How a two-helix minibinder meets an XRE-family regulator

The target is a transcriptional regulator of the XRE family from Beijerinckia, and the sequence shown may be only one of its domains. The binder is a minibinder of 67 residues.

Target sequence: MIINFPEIDPADRAVGLRVRKWREKRGMSLAELAAALHLTRSEMIRAEDGRAHLSATQLYAATLHLHIPMRLLFEDYEMR

Starting binder sequence: DDFDFEDFIEDLKRQLRALRYEMRRFLERIKDSDAVSEDEKAMLRYAINAFIELRDFIQSFAEREEQ

Co-folded model of the target and the binder:
Amino acid sequence: MIINFPEIDPADRAVGLRVRKWREKRGMSLAELAAALHLTRSEMIRAEDGRAHLSATQLYAATLHLHIPMRLLFEDYEMR
Amino acid sequence: DDFDFEDFIEDLKRQLRALRYEMRRFLERIKDSDAVSEDEKAMLRYAINAFIELRDFIQSFAEREEQ
Repeated sequence: MIINFPEIDPADRAVGLRVRKWREKRGMSLAELAAALHLTRSEMIRAEDGRAHLSATQLYAATLHLHIPMRLLFEDYEMR
Repeated sequence: DDFDFEDFIEDLKRQLRALRYEMRRFLERIKDSDAVSEDEKAMLRYAINAFIELRDFIQSFAEREEQ
């Protein structure tokens, strides 16, 4: 019997961390962004921790509320 | 009310072009390397899927207008 353990996707972790970084930089609370994406606070916490996948439309909605271009969620060294 | 659908679509198209450009830059970097990390592969896959999803999202509005 093979037991499969849940693993955090490295892309989900990186994207989630960048969403959290920009949310904090913009002074937006987790609850505010969660509401904007129609997520519960718990769902948003999991997404920012990389334990849940954010769809492309959820990411785009997040970038609109955070006033950042979407490419910044996929790059390590772009600022602003 | 004050929502400008044309501006929304144009912004989304602009974001798609920027995302495609980043994917091309990533592919160029991979061509210069002997190894690609699993993190790099995962990020490329996420970016490609996001591009496809957003492109399909835009197309759904065009199909709706044909009704």

Proteins of the XRE family typically bind DNA through a helix-turn-helix fold. The site studied here combines helical residues of the target, from Pro10 to Arg18, Ala56 to Leu64 and Met70 to Phe74, with loop residues such as Asp9, His53, Leu54, Glu75 and Tyr77. It is largely greasy, with Tyr60, Met70 and Phe74 prominent, but charges lie at its edges: Asp9 and Asp12 at one end, Arg71 and Glu75 near Phe74.

The starting binder meets this site with two helices. On helix 1, Phe8, Asp11 and Leu12 meet the target's Tyr60, Gln15 reaches Pro69 and Met70, Leu19 touches Phe74, and Glu22 sits beside Glu75. On helix 2, Asp39 lies against Pro10, Met43 and Tyr46 fill the area around Ala11, Val15 and Phe74, Ala47 touches Phe74, and Glu53 and Leu54 reach the stretch around Ala56. Every structure and every binding outcome below is computed; none has been measured in a laboratory. Each trial is compared with the best design so far, which at first is the starting binder.

Trial 1 combines E22L, A42S, M43A and A50V. On this prediction, the four replacements together would make binding weaker, so the starting binder remains the best design so far. Glu22 had sat beside the target's Glu75, an unfavorable pairing of like charges, while Met43 covered Ala11, Val15 and Phe74. Ala42 and Ala50 made only slight contact. The model does not settle on a dependable placement for the new version, so its contacts cannot be read. One possible reason for the loss is that Ala43 is too small to cover what Met43 covered, but the trial cannot separate the four.

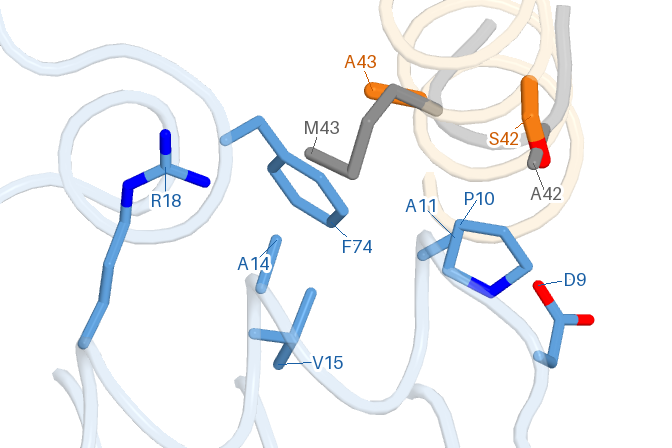
M43A and A42S near the target's Pro10, Ala11, Val15 and Phe74, with the old side chains in gray, the new ones in orange and the target's residues in blue. Here and below, any dashes link polar atoms that lie close in one sampled model; the text follows the consensus of the predictions, so the two can differ.

Trial 2 combines Q15T, A47V and N49E. Quick pass on the set: it seems to hurt binding badly, by the model's estimate, and the best design so far is unchanged. In helix 1, Gln15 had lain against the target's Pro69 and Met70 and hydrogen-bonded to the backbone of Met70. In helix 2, Ala47 touched Phe74, while Asn49 had no steady contact with the target. The new complex is not placed reliably, so the contacts do not show which replacement matters.

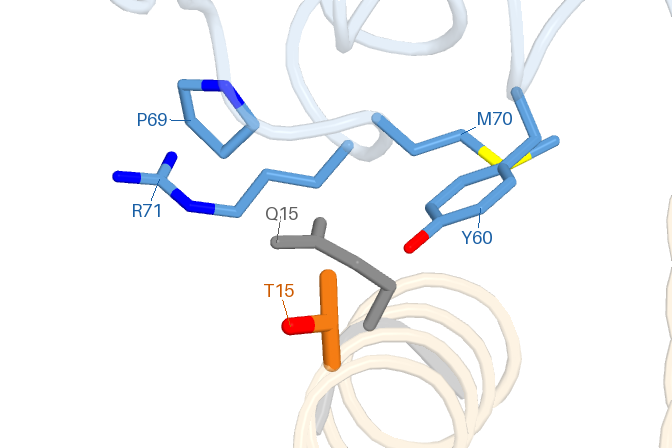
Q15T near the target's Tyr60, Pro69 and Met70, with the new side chain laid onto the earlier design's pose.

Trial 3 combines L12V, A18Q, A47F and E53W. From what the model says, this group likely diminishes binding by a large margin, and the best design so far stays. Leu12 had packed against the target's Tyr60, Ala47 against Phe74, and Ala18 had only grazed Arg71. Glu53 had touched Ala56 and hydrogen-bonded to its backbone. Tryptophan has no carboxylate to take over that role, which may contribute, but with four changes and no trustworthy pose this remains a guess.

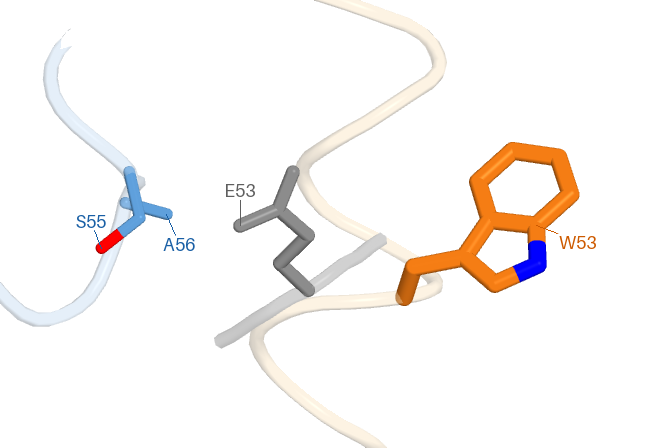
E53W near the target's Ser55 and Ala56, with the new side chain laid onto the earlier design's pose.

Trial 4 combines L12R, R25Q, A47V and L54V. Provided all four are present, the binder's hold on the target is predicted to loosen greatly, and the best design so far is kept. Leu12 had met the target's Tyr60, and Leu54 had packed against Ala56, Thr57 and Met70; Arg25 had no steady contact. Arg12 puts a charge where a greasy side chain had met an aromatic ring, a plausible source of trouble. The pose is again too uncertain to test that idea.

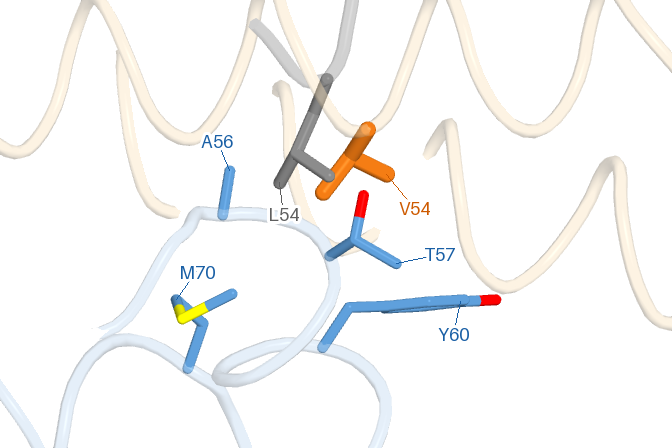
L54V near the target's Ala56, Thr57, Tyr60 and Met70.

Trial 5 combines Q15T, E28A and A47V. The complex formed by the target and the binder bearing these three is likely tighter, on the model's ranking, than with the best design so far, and it takes over that place. Thr15 now touches the target's Tyr60 and Met70, giving up the hydrogen bond to the backbone of Met70. Val47 still meets Phe74, and residue 28 has no steady contact before or after. Elsewhere, Asp11 now packs against Tyr60 and Tyr46 reaches the target's Asp12, while Leu54 loses Ala56, Thr57 and Met70. Two of these replacements also appeared in trial 2, where the third was N49E. The difference in outcome therefore comes from N49E, E28A or both, and the contacts do not say which.

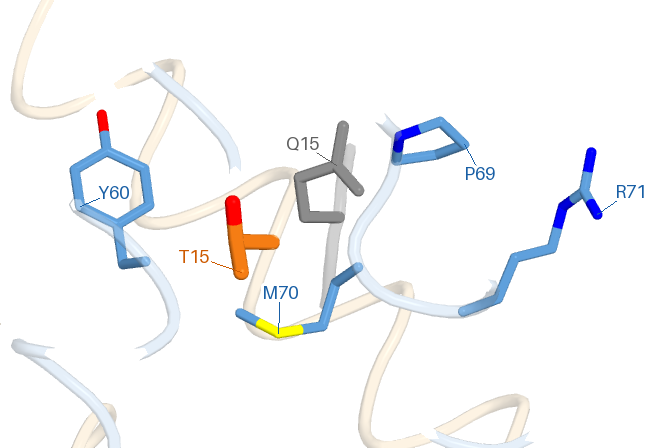
Q15T near the target's Tyr60, Pro69 and Met70.

Trial 6 makes one replacement, E22W. On this prediction, E22W would make binding stronger, and the design carrying it becomes the best so far. Glu22 had touched the target's Arg71 but sat close to Glu75, which shares its negative charge. Trp22 packs against Phe74 and hydrogen-bonds to Glu75, and the binder's Leu54 regains Ala56, Thr57 and Met70. Because nothing else changed, the predicted gain belongs to this replacement. A likely reason is that it swaps a repelling charge for a large aromatic surface.

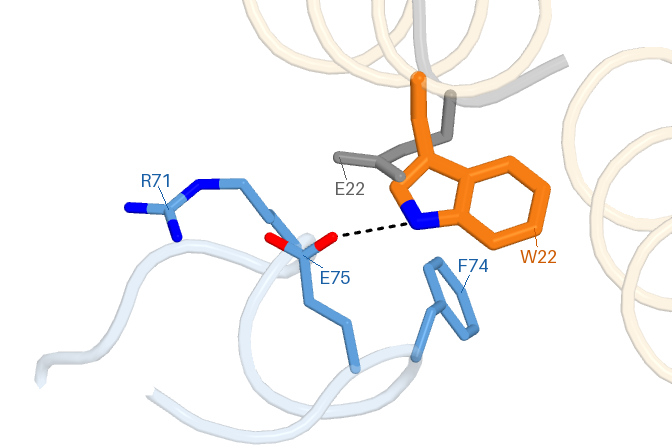
E22W near the target's Arg71, Phe74 and Glu75.

Trial 7 combines F8G, W22L and A42S. Quick pass on the trio: it seems to hurt binding severely, as modelled, so the best design so far stands. Gly8 retains only a trace of the contact Phe8 made with the target's Tyr60. Leu22 reaches Arg71, Phe74 and Glu75, and Ser42 adds hydrogen bonds to Asp9 and to the backbone of Ala11. Leu54 loses Met70. With contacts gained at 22 and 42, the missing aromatic side chain at position 8 is the likeliest culprit, though the trial does not isolate it.

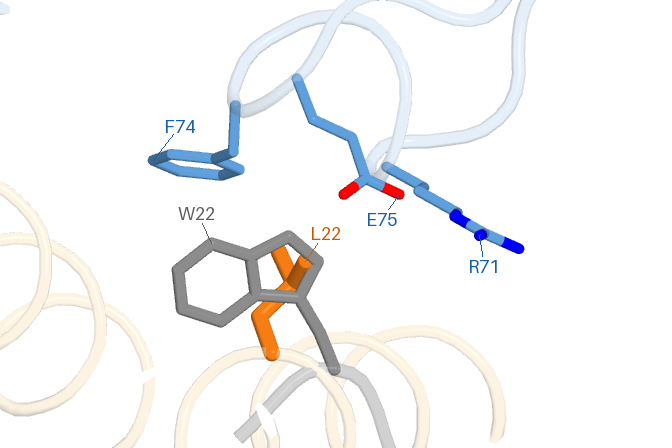
W22L near the target's Arg71, Phe74 and Glu75.

Trial 8 combines M43V, V47F, E53S and F57Y. From what the model says, the combination likely diminishes binding strongly, and the best design so far does not change. Met43 had covered the target's Ala11, Val15 and Phe74, Val47 had touched Phe74, Glu53 had held the backbone of Ala56, and Phe57 had met Thr57. No reliable placement emerges for the new side chains. The shorter Val43 may cover less greasy surface than methionine did, but any of the four could be responsible.

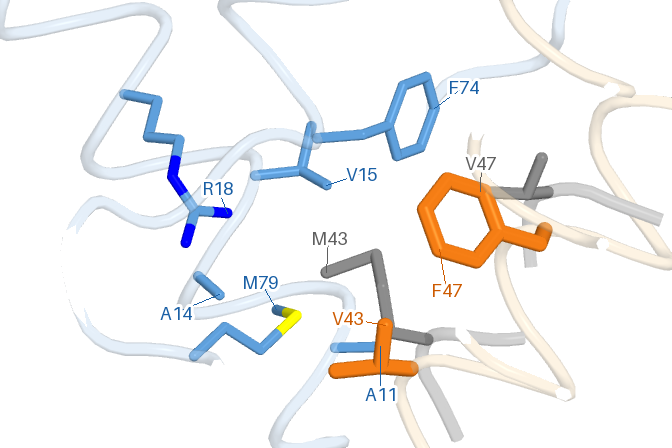
M43V and V47F near the target's Ala11, Val15, Arg18 and Phe74.

Trial 9 combines D4E, D7A and D11H. Provided these three are present, the binder's hold on the target is predicted to stay about the same, and the best design so far is retained. Positions 4 and 7 have no steady contact with the target in either version. Asp11 had both hydrogen-bonded to and packed against the target's Tyr60, and His11 does the same. Histidine is also polar and can hydrogen-bond, which fits the unchanged result.

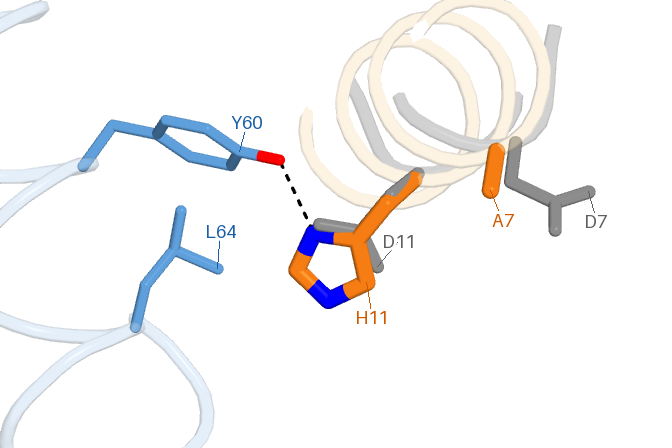
D11H and D7A near the target's Tyr60 and Leu64.

Trial 10 combines W22L, F26Q, D39A and E63V. The complex formed by the target and the binder bearing these four is likely tighter, as computed, than with the best design so far, and this version replaces it. Leu22 packs against the target's Arg71, Phe74 and Glu75, where Trp22 had met Phe74 and Glu75. Ala39 still touches Pro10, while positions 26 and 63 have no steady contact. Leu54 again loses Ala56, Thr57 and Met70. Removing a negative charge at 39, near the target's Asp9, might help, but the gain cannot be assigned to any one replacement.

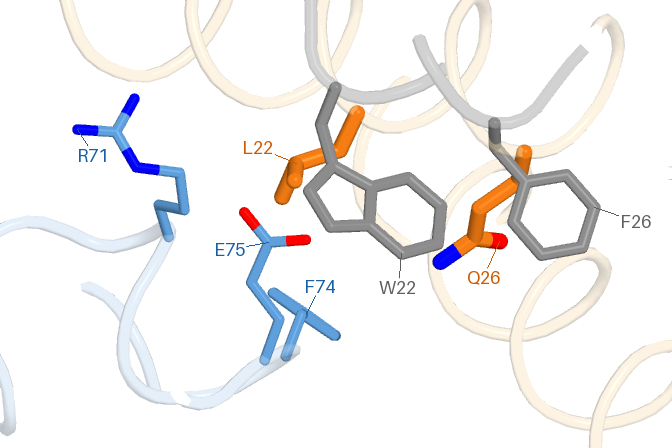
W22L and F26Q near the target's Arg71, Phe74 and Glu75.

Trial 11 makes one replacement, L12F. On this prediction, L12F would make binding much weaker, so the best design so far holds its place. Leu12 had packed against the target's Tyr60. Phe12 still does, and its backbone also hydrogen-bonds to Tyr60. Leu54 regains Ala56 and Thr57, while Tyr46 loses the target's Asp12. The contacts do not explain so large a drop, yet the replacement stands alone, so the predicted loss is its own.

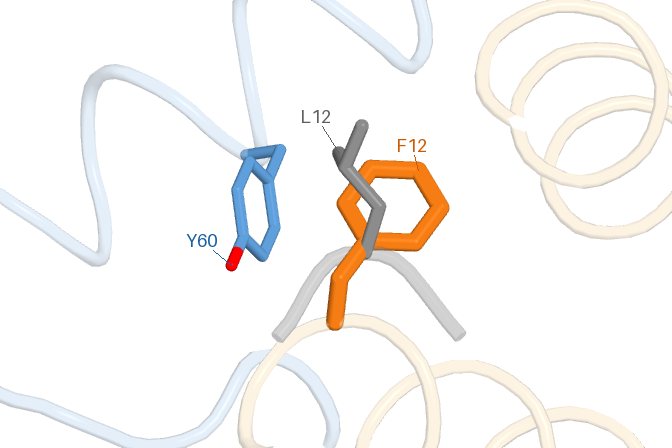
L12F near the target's Tyr60.

Trial 12 combines L19M, A39E, V47I and L54Y. Quick pass on the four: they seem to hurt binding greatly, in the model's view, and the best design so far is not displaced. Met19 keeps the target's Met70 but loses Phe74, and Met43 loses both Val15 and Phe74. Glu39 still touches Pro10, Ile47 still touches Phe74, and Tyr54 moves to Tyr60. The thinner cover over Phe74 and Val15 probably contributes, though the cause cannot be pinned to one position.

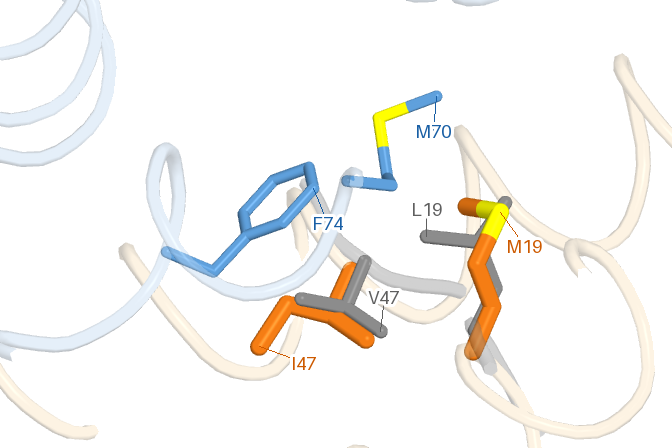
L19M and V47I near the target's Met70 and Phe74.

Trial 13 combines T15F, L19R and L22Y. From what the model says, the set likely diminishes binding by a wide margin, and the best design so far remains. Thr15 had touched the target's Tyr60 and Met70, Leu19 had packed against Met70 and Phe74, and Leu22 had covered Arg71, Phe74 and Glu75. The replaced side chains cannot be placed with confidence. Arg19 would bring a charge to a greasy patch, which may be costly, but three neighboring changes are tangled together here.

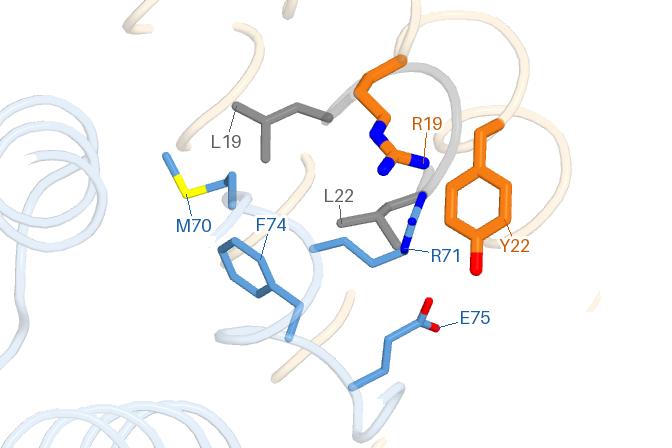
L22Y and L19R near the target's Met70, Arg71, Phe74 and Glu75, with the new side chains laid onto the earlier design's pose.

Trial 14 makes one replacement, A42S. Provided A42S is present, the binder's hold on the target is predicted to stay about the same, and the best design so far is left as it was. Ala42 had packed against the target's Pro10. Ser42 does too, and adds hydrogen bonds to Asp9 and to the backbone of Ala11, while the binder's Ala39 loses its contact with Pro10. The new polar contacts may be offset by that loss or by the cost of drying polar groups.

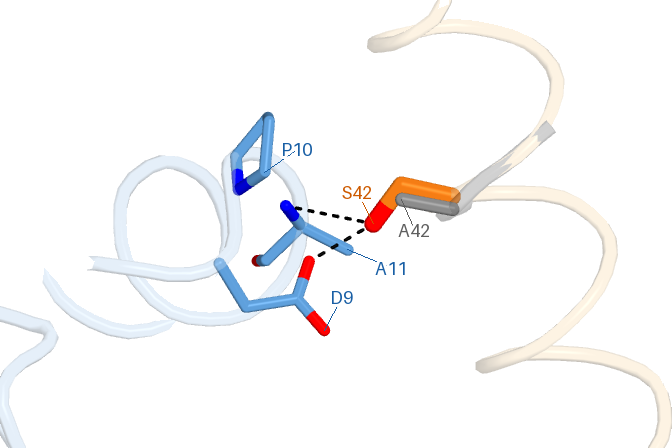
A42S near the target's Asp9, Pro10 and Ala11.

Trial 15 combines F8M, D11V and E53R. The complex formed by the target and the binder bearing these three is likely far looser, by computation, than with the best design so far, which is kept. Phe8 had packed against the target's Tyr60, Asp11 had hydrogen-bonded to the same residue, and Glu53 had held the backbone of Ala56. The new pose is not dependable. Valine's side chain cannot form the hydrogen bond that Asp11 made, one plausible loss among three.

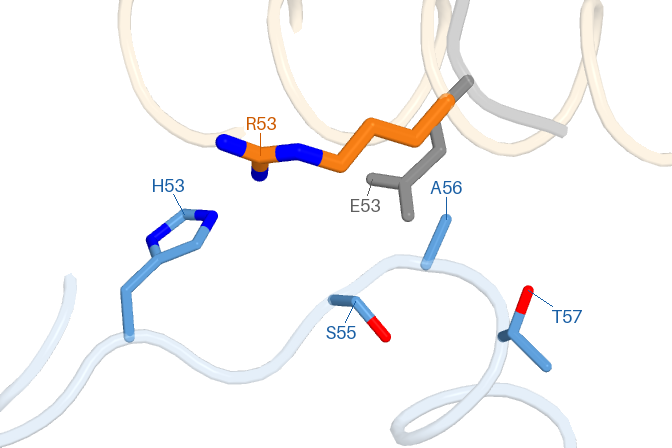
E53R near the target's His53, Ser55, Ala56 and Thr57.

Trial 16 combines E38K, V47L, A50V and E53V. On this prediction, the group would make binding weaker, and the best design so far is unchanged. Val50 gains the target's Ala56, Met70 and Phe74, and Leu54 regains Met70. Leu47 still meets Phe74, and Lys38 makes no steady contact. Against this, Val53 touches Ala56 but loses the hydrogen bond to its backbone, Thr15 loses Tyr60, Leu19 loses Phe74, and Tyr46 loses Asp12. The added greasy contacts apparently do not repay these losses, though no single replacement can be blamed.

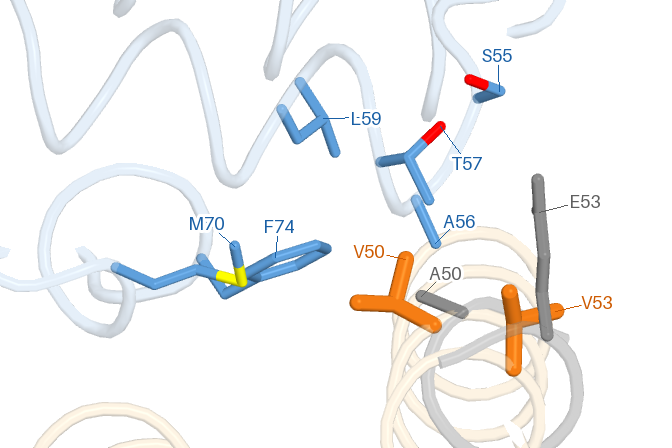
A50V and E53V near the target's Ala56, Thr57, Met70 and Phe74.

Trial 17 combines D11E, L22F, A42L and E53K. Quick pass on the quartet: it seems to hurt binding heavily, again as a prediction, and the best design so far stays in place. Asp11 had hydrogen-bonded to the target's Tyr60, Leu22 had packed against Arg71, Phe74 and Glu75, Ala42 had touched Pro10, and Glu53 had held the backbone of Ala56. The model gives no trustworthy view of the replacements. Lys53 reverses the charge of Glu53, which could disturb that last contact, but the other three changes are equally open to suspicion.

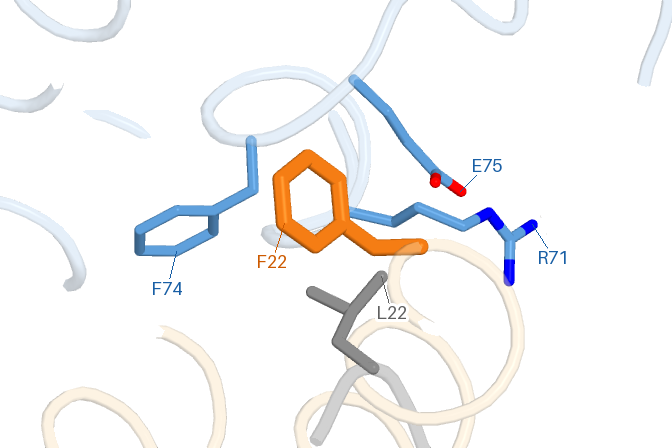
L22F near the target's Arg71, Phe74 and Glu75, with the new side chain laid onto the earlier design's pose.

The overall best is the design from trial 10. It differs from the starting binder by Q15T, E22L, F26Q, E28A, D39A, A47V and E63V, and it is predicted to bind far better than that binder.

Final binder sequence: DDFDFEDFIEDLKRTLRALRYLMRRQLARIKDSDAVSEAEKAMLRYVINAFIELRDFIQSFAVREEQ

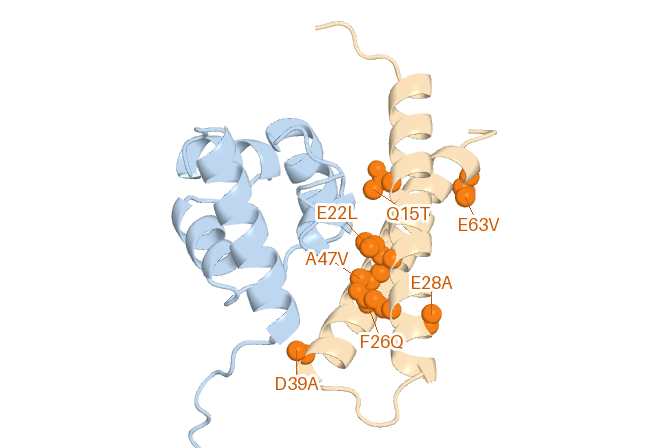
The whole final complex, with the target in pale blue, the binder in pale orange and the side chains that differ from the start shown as orange spheres.

What does this target want from a binder? The predictions favor a mostly greasy face on two helices, with a few well-placed polar groups. On helix 1, Phe8 and Leu12 cover the target's Tyr60. L12F alone is predicted to cost a great deal, so keeping leucine there is the firmest lesson on this helix; the losses with glycine or methionine at 8 came in mixed company. Position 11 needs a side chain that can hydrogen-bond to Tyr60. Aspartate serves, and histidine seems equivalent, but glutamate appeared only in a failing group. Leu19 should probably stay greasy, facing Met70 and Phe74.

Position 22 favors a greasy side chain over glutamate, which sits too near the target's Glu75. Tryptophan is predicted to help by itself. Leucine belongs to the final design but also appeared in losing groups, so it depends on its surroundings or its partners. Arg25, which pairs with Glu75 in the final model, is worth keeping, although its only replacement was tested among others.

On helix 2, Met43 and Tyr46 cover Ala11, Val15 and Phe74, and both shorter replacements at 43 came in weaker groups. Small side chains suit 39 and 42 beside Pro10, with serine at 42 predicted to be neutral. Valine at 47 works in the final design, while larger side chains there appeared only in losing sets. Glu53 holds the backbone of Ala56, and every set that replaced it was predicted to be weaker.

What to avoid, then, is a negative charge beside Glu75, a charged side chain in the greasy patch, and the loss of Glu53, with the last two resting on combined replacements. Contacts alone are also an imperfect guide: Leu54 lost several in designs predicted to improve, and L12F kept its contact with Tyr60 yet was predicted to do much worse.